Student: The target is a cupin domain-containing protein from Pseudomonadota: MSSVAVNLRQALDTIPDDQPFSLLGHHRCDEESMVGVITIHNTRPDGCWERHPRGDELLVILDGRMTMRVRQPDGALLAHELAPGHALLIPRGLPHTATLHTPSIKVLFVTPRYGTEEWVEPVPAG

The starting binder is an antibody Fv: VH: EVQLVQSGAEVKKPGSSVKVSCKASGYTFNDYSISWVRQAPGQGLEWMGVIISKQGFDNYAQKFQGRVTITADESTSTAYMELSSLRSEDTAVYYCARANIKNVNKIDYWGQGTLVTVSS VL: NFMLTQPHSVSESPGKTVTISCTRSSGAILPRYLQWYQQRPGSAPTTVIYEGNKRPSGVPDRFSGSIDSSSNSASLTISGLKTEDEADYYCQSSQSKGPDLVFGGGTKLTVL

This is the structural model for those sequences.
């Protein structure tokens, strides 16, 4: 499954009048997920990567701007441009890395509690 | 001066429960999380769980899920750890330890420890 | 879930230098999530290194920390060993999100 970015306001504004909701995706996790908010400061060099083998991740950008690059199952690197009001669904196990464009970002996260892997690796050009 | 003062040693029978207190002073209680860490005789440190009172949040190591309850009373600046269904392998020194909520992975101060002995 | 592996014991003579290793089993060992604690017999632990290589106030500069990303390990180095350094030493780490802490198995330092 591929990672998906959604503009939440746009999704809400395009729900047909005769439908009550729009389903954005699924969050599946082997165990519990953590639900929280975080401020990430733009004080690290690029190339801090994560993956979550034990479950899916949902991120909602509340403030700031960033590019999230996600390695897809086919090996492609998909870049998502994210701004306040965007949600990003990252299927389990997909490596991802953020480049921040503002001094910080504020994010709501739904992240698997166990098994997260973090590492440093240069971000491919392009 | 920062202090974490724990309740006294306890001797318990298998199957019972124990509740250890940790009274904090010398700092703003809600600015810090309280973790509980135990150490069996001759063994290493083992994280049990944490309370982050300002956020209304408690979290437990998987091994202790269902047996441990960590609470706090902000008005008395006191954290508590209760461990139920005690077994002999629960014999240990139990520590409370604080971390600033801005960096919960970094413990900067430990209580003196509370020995809990579980014997029949 | 990850583990932190330390040698069970190390020993060295007064005035010499000792290094204690801490290897992380999965996910990278990152300085900002790495601490070292000293525990003397009968006492509570105290922090000697935080965030990989930083010393709290009052910890002598003969205590230092480092990370080797190629071996996915951290090291606590104690130079100019004193008999009072004889203690158990624990590394501790965590993830960037969430409050879960993981301790290494501990290393007994003997100063001969």
């Amino acid at each position: 499954m591929s990672s998906v970015a959604v503009n939440l306001r746009q999704a809400l504004d395009t729900i047909p009048d005769d439908q009550p909701f729009s389903l954005l995706g699924h969050h599946r996790c082997d165990e519990e997920s953590m639900v929280g908010v975080i401020t990430i400061h733009n004080t690290r060099p690029d190339g801090c990567w994560e993956r979550h083998p034990r479950g899916d991740e949902l991120l909602v950008i509340l403030d700031g701007r960033m590019t999230m690059r996600v390695r897809q199952p086919d090996g492609a690197l998909l870049a998502h441009e994210l701004a306040p009001g965007h949600a990003l669904l990252i299927p389990r196990g997909l490596p991802h890395t953020a480049t921040l464009h503002t001094p910080s970002i504020k994010v709501l996260f739904v992240t698997p509690r166990y098994g997260t892997e973090e590492w440093v690796e240069p971000v491919p050009a392009g | 001066e920062v202090q974490l003062v724990q309740s006294g040693a306890e001797v318990k029978k298998p199957g019972s429960s124990v509740k250890v207190s940790c009274k904090a002073s010398g700092y703003t209680f809600n600015d810090y999380s309280i973790s509980w860490v135990r150490q069996a005789p001759g063994q290493g440190l083992e994280w049990m769980g944490v309370i982050i009172s300002k956020q209304g949040f408690d979290n437990y190591a998987q091994k202790f899920q269902g047996r441990v309850t960590i609470t706090a009373d902000e008005s008395t600046s006191t954290a508590y750890m209760e461990l139920s269904s005690l077994r002999s392998e629960d014999t240990a020194v139990y520590y409370c330890a604080r971390a600033n909520i801005k960096n919960v992975n970094k413990i900067d101060y430990w209580g003196q420890g509370t020995l809990v002995t579980v014997s029949s | 879930n990850f583990m932190l592996t330390q040698p069970h014991s190390v020993s060295e003579s007064p005035g010499k230098t000792v290094t204690i290793s801490c290897t992380r089993s999965s996910g990278a060992i990152l300085p900002r999530y790495l601490q070292w604690y000293q525990q003397r017999p009968g006492s509570a632990p105290t922090t000697v290194i935080y965030e990989g290589n930083k010393r709290p106030s009052g910890v002598p500069d003969r205590f230092s920390g480092s990370i080797d990303s190629s071996s996915n390990s951290a090291s606590l180095t104690i130079s100019g060993l004193k008999t009072e350094d004889e203690a158990d030493y624990y590394c501790q780490s965590s993830q960037s999100k969430g409050p879960d802490l993981v301790f290494g198995g501990g290393t007994k330092l003997t100063v001969l």

Tutor: Every structure and every effect on binding described here comes from a prediction, not a laboratory measurement.

Student: I'll mark the binder's heavy and light chains H: and L:, numbering each sequentially, and leave target residues unprefixed. H:Asn59, in CDR-H2, only grazes Glu32 and Arg113. Is H:N59Q worth making?

Tutor: Probably, yes. A gain in binding is predicted, so the edit is kept. H:Gln59 rests against Arg113, perhaps because its extra methylene gives it more reach.

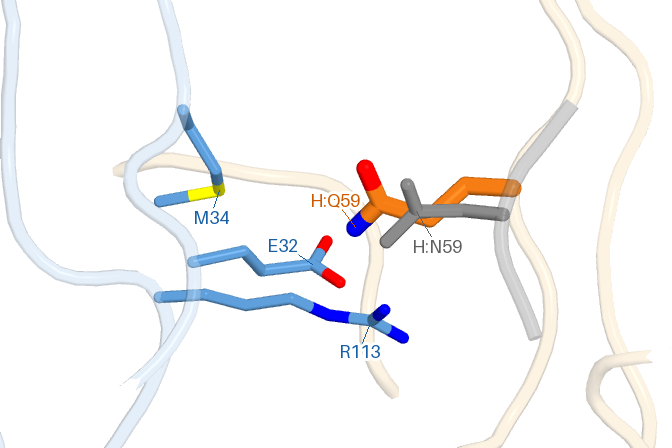
The H:N59Q site, with the old side chain gray, the new one orange, and target residues Glu32, Met34 and Arg113 blue. In every panel, a dashed line is a polar contact in that particular model; the description keeps to bonds found in a majority of the models.

Student: L:Gln95, in CDR-L3, lightly brushes Arg113 through Thr116, plus Glu118. After L:Q95I, does the antibody bind more or less avidly?

Tutor: Less avidly, the prediction suggests, so the edit is dropped. The mutant cannot be placed reliably on the target, which leaves no contacts to explain the result.

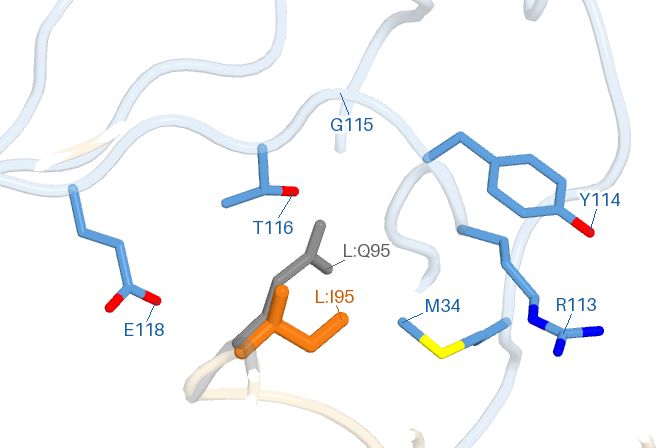
L:Q95I, shown with target Met34, Arg113 through Thr116, and Glu118.

Student: Where does L:Q95L, replacing that same loosely engaged glutamine, stand against the best design so far?

Tutor: Ahead in predicted binding, and it is carried forward. L:Leu95 lies against Thr116 and Glu118, and the binder shifts. New hydrogen bonds join H:Gln59 to Arg113, and both H:Gln65 and the H:Tyr60 backbone to Tyr114. Meanwhile L:Asn1 leaves Tyr114, and L:Ala28 loses its Trp119 contact and its backbone bond to Glu118. Since isoleucine fares worse, shape probably matters as well as hydrophobicity: leucine branches farther from the backbone.

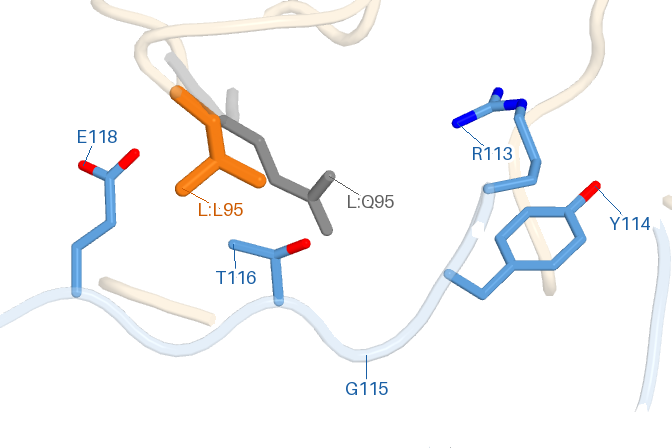
L:Q95L beside target Arg113 through Thr116 and Glu118.

Student: Next door, L:Ser96 hydrogen-bonds to Glu50 and Glu118, and its backbone also bonds to Glu118. What's L:S96L likely to do to binding?

Tutor: Likely enhance it, by the prediction, so it joins H:N59Q and L:Q95L. L:Leu96 keeps the backbone bond and settles against Ile38 and Arg44. Covering nonpolar surface there may be worth more than serine's hydrogen bonds, which water can replace.

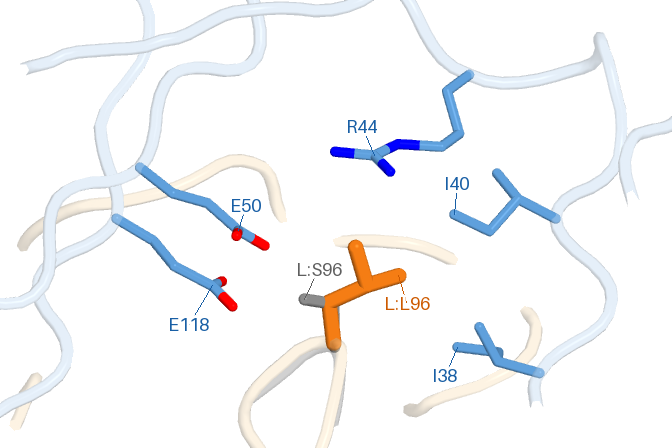
L:S96L among target Ile38, Ile40, Arg44, Glu50 and Glu118.

Student: L:Gly27, in CDR-L1, now shares a backbone-to-backbone hydrogen bond with Glu118. Would L:G27M be worth it?

Tutor: Probably not; binding is predicted to fall sharply, and glycine stays. The methionine meets Cys48 and Glu118, and L:Ser26 gains contact and a hydrogen bond with Glu118. But the glycine's backbone bond is gone, L:Arg32 leaves His41, and L:Leu95 loses Thr116 and Glu118. Making room for a side chain here seems to disturb both loops.

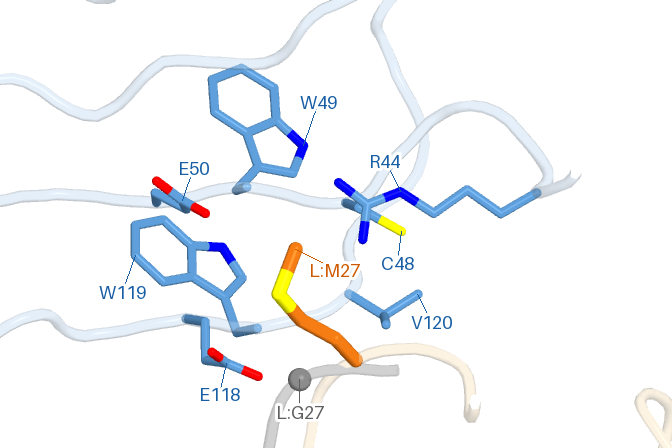
L:G27M with target Arg44, Cys48 through Glu50, and Glu118 through Val120.

Student: Its neighbour L:Ser26 only skims Glu118. Is binding more or less avid after L:S26H?

Tutor: Apparently neither; computed binding is about unchanged, so serine remains. Histidine makes equally faint contact with Glu118, suggesting a position on the rim of the interface.

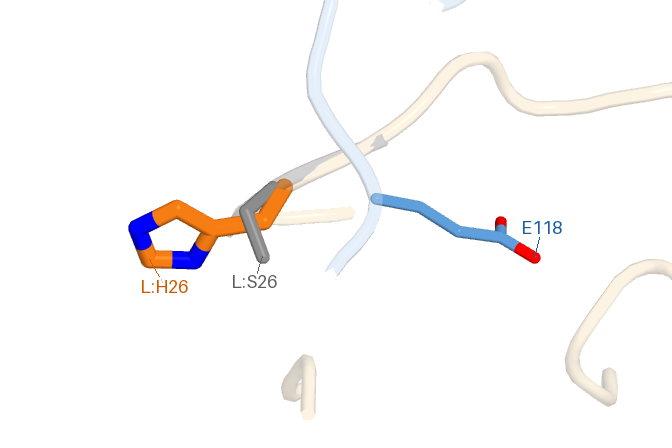
L:S26H near target Glu118.

Student: L:Gly98, in CDR-L3, has just a glancing contact with Met34. Where does the L:G98K mutant stand?

Tutor: Behind the best design so far in predicted binding, so it is set aside. The lysine hydrogen-bonds to Thr116 and the backbones of Pro112 and Arg113. H:Phe57 and H:Gln59 also reach Met34, and L:Lys97 reaches Ile38. However, L:Leu95 loses Thr116, while L:Leu96 loses Arg44 and its backbone bond to Glu118. Unsettling those leucines may cost more than the new contacts repay.

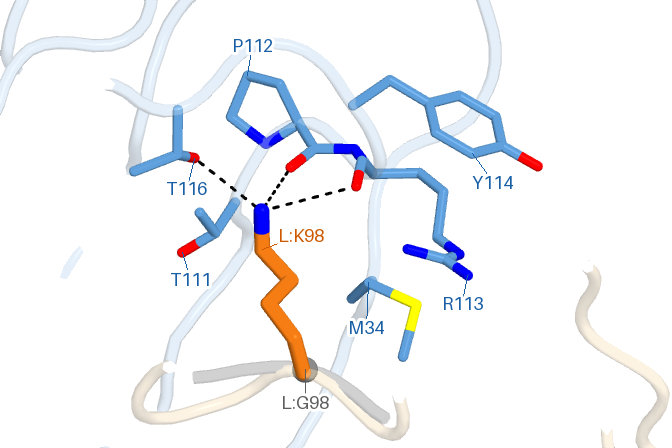
L:G98K alongside target Met34, Thr111 through Tyr114, and Thr116.

Student: In the same loop, L:Lys97 forms salt bridges with Glu50 and Glu57 and lies along Phe109 and Thr111. What's L:K97N likely to do?

Tutor: It is expected to diminish binding greatly, and isn't kept. Asparagine retains only the Phe109 contact, and L:Leu96 loses Ile38 and its backbone bond to Glu118. A short, neutral amide presumably cannot replace a positive charge reaching two carboxylates.

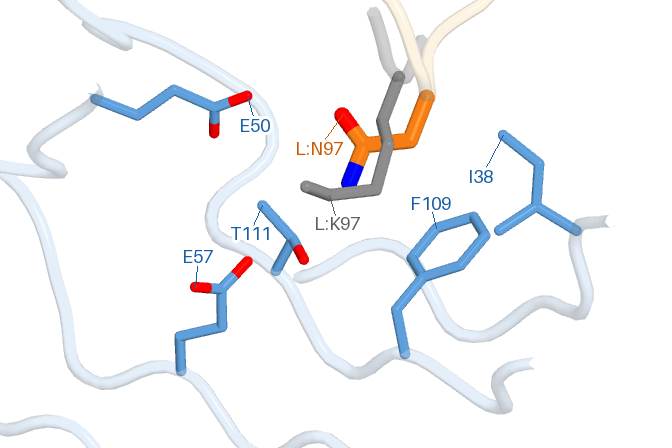
L:K97N with target Ile38, Glu50, Glu57, Phe109 and Thr111.

Student: Back at L:Ser26, with its faint touch on Glu118, is L:S26D worthwhile?

Tutor: Not for binding; no real change is expected, and serine stays. Aspartate hardly engages Glu118 either, so the like charges may be too far apart or too exposed to water to matter.

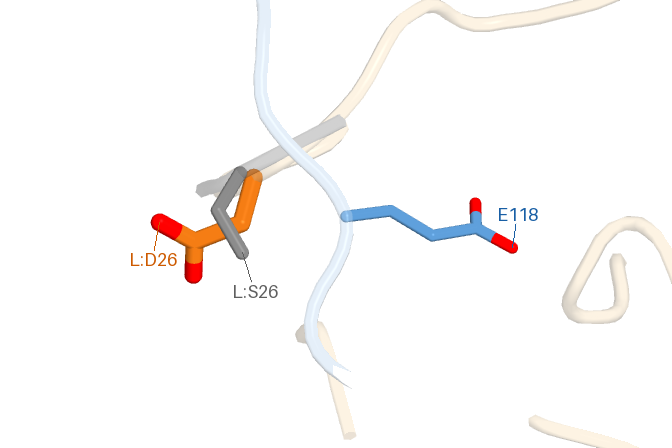
L:S26D near target Glu118.

Student: H:Gln59 now hydrogen-bonds to Glu32 and Arg113 and leans on the latter. After the reversal H:Q59N, is binding more or less avid?

Tutor: Apparently neither, as modelled, so glutamine is retained. Asparagine makes the same contacts. The earlier advantage of the longer side chain may have faded once the binder shifted.

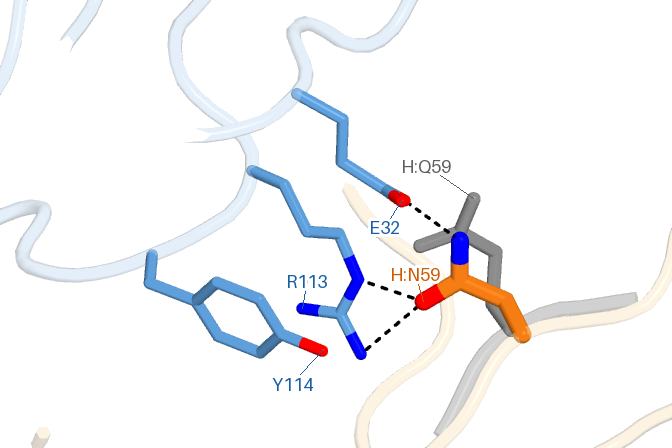
H:Q59N beside target Glu32, Arg113 and Tyr114.

Student: L:Leu95 sits against Thr116 and Glu118. Where does the reversal L:L95Q stand relative to the best design so far?

Tutor: Far behind in predicted binding, so leucine stays. Glutamine still contacts both residues and adds a hydrogen bond to the Thr116 backbone. Yet L:Leu96, while gaining Ile40, loses Arg44 and its backbone bond to Glu118. L:Leu95 may matter partly through how it positions its neighbour.

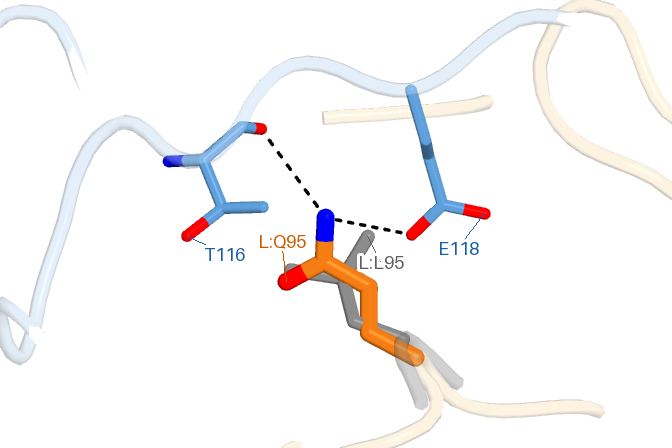
L:L95Q with target Thr116 and Glu118.

Student: L:Gly98 still scarcely meets Met34. What's L:G98W likely to do to binding?

Tutor: Likely diminish it, according to the prediction, so glycine remains. Tryptophan contacts Met34, His52, Thr111 and Thr116 and hydrogen-bonds to the Pro112 and Arg113 backbones. L:Leu96 gains Ile40 and L:Lys97 gains Ile38. But L:Gly27 loses its bond to Glu118 and, as with lysine here, L:Leu95 loses Thr116 and L:Leu96 loses Arg44. Both large replacements seem to make their contacts at the expense of the rest of the loop.

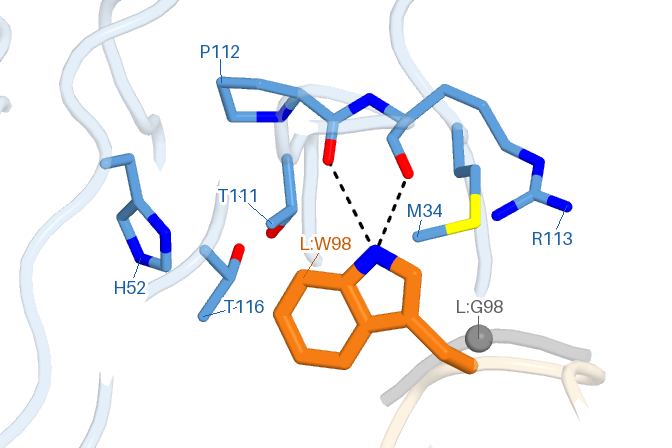
L:G98W among target Met34, His52, Thr111 through Arg113, and Thr116.

Student: What about L:K97H, replacing the lysine that bridges Glu50 and Glu57? Worth it?

Tutor: Probably not; binding is predicted to fall, and the edit is discarded. Histidine keeps Phe109 and Thr111 and hydrogen-bonds to the latter, but the salt bridges vanish and L:Leu96 loses Ile38. Being shorter and mostly uncharged, it is probably a poor partner for the glutamates.

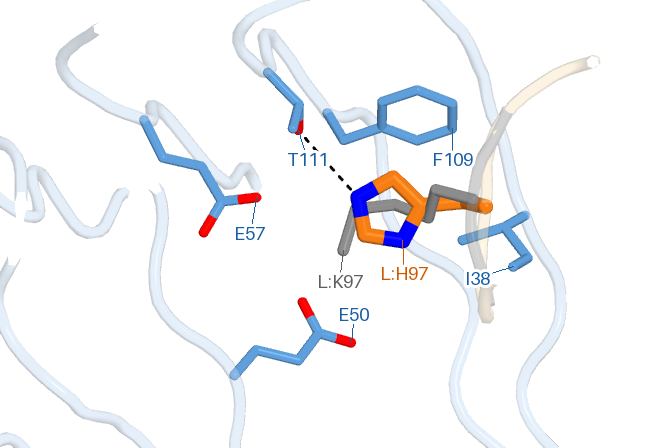
L:K97H with target Ile38, Glu50, Glu57, Phe109 and Thr111.

Student: And with L:K97Y at that same salt-bridging position, does the antibody bind more or less avidly?

Tutor: Less avidly, as computed, so lysine stays. Tyrosine fits against Ile38, Phe109 and Thr111 but forms no salt bridge. Such packing may explain why both rings suffer less than asparagine, though it apparently cannot make up for the charge.

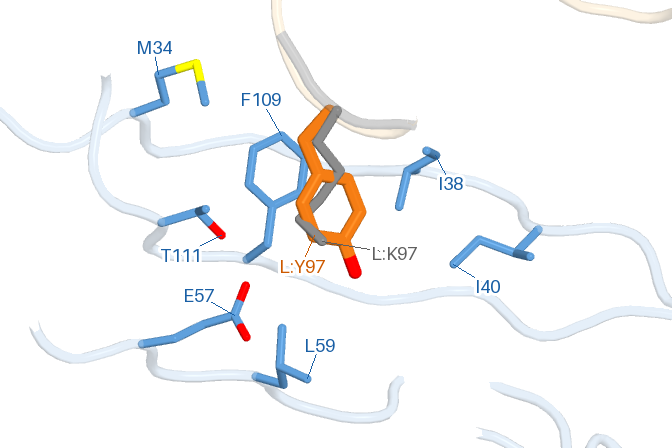
L:K97Y amid target Met34, Ile38, Ile40, Glu57, Leu59, Phe109 and Thr111.

Student: L:Arg32, in CDR-L1, rests on His41. Where does L:R32H stand?

Tutor: About level with the best design so far in predicted binding, and it isn't adopted. Histidine only brushes His41, and L:Leu96 loses Arg44. Neither contact seems essential, so losing Arg44 alone probably doesn't explain the earlier setbacks.

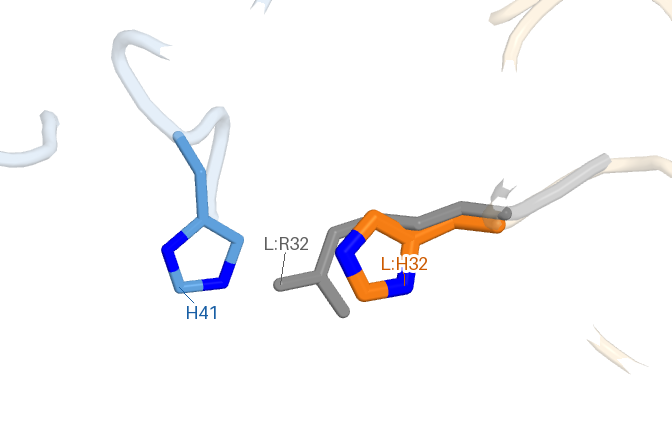
L:R32H beside target His41.

Student: Which design comes out best overall?

Tutor: The one carrying H:N59Q, L:Q95L and L:S96L. It is predicted to bind far better than the start, and its interface is modelled with confidence.

Its sequence is: VH: EVQLVQSGAEVKKPGSSVKVSCKASGYTFNDYSISWVRQAPGQGLEWMGVIISKQGFDQYAQKFQGRVTITADESTSTAYMELSSLRSEDTAVYYCARANIKNVNKIDYWGQGTLVTVSS VL: NFMLTQPHSVSESPGKTVTISCTRSSGAILPRYLQWYQQRPGSAPTTVIYEGNKRPSGVPDRFSGSIDSSSNSASLTISGLKTEDEADYYCQSSLLKGPDLVFGGGTKLTVL

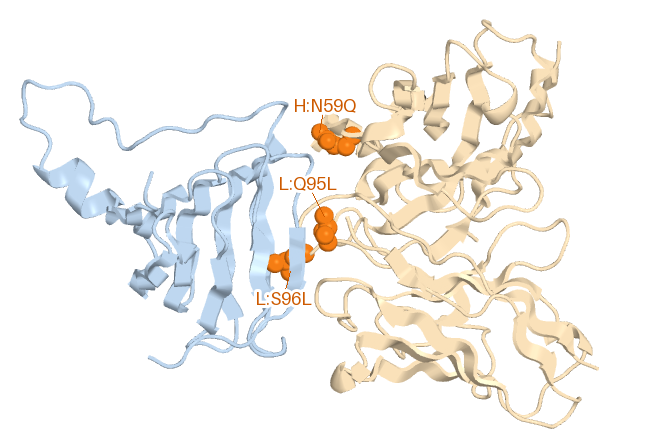
The whole final complex, with the target pale blue, the binder pale orange, and side chains that differ from the start as orange spheres.

Student: So what does this target want from a binder?

Tutor: The predictions favor an interface centred on CDR-L3. They call for a long, positive side chain at L:97, where lysine reaches Glu50 and Glu57, and for leucines at L:95, against Thr116 and Glu118, and L:96, against Ile38 and Arg44. They prefer glycine at L:27 and L:98 to the large residues tried. Either amide serves at H:59 once the leucines are present, while L:26 and L:32 tolerate the edits tried.

The modelled interface also has salt bridges from L:Asp100 to Arg113 and from L:Arg24 to Glu118, with H:Tyr60, H:Gln62 and H:Gln65 around Tyr114, though no mutant tests these.

The predictions argue against removing the L:Lys97 charge, putting isoleucine or glutamine at L:95, or adding bulk that wins local contacts while dislodging its neighbours.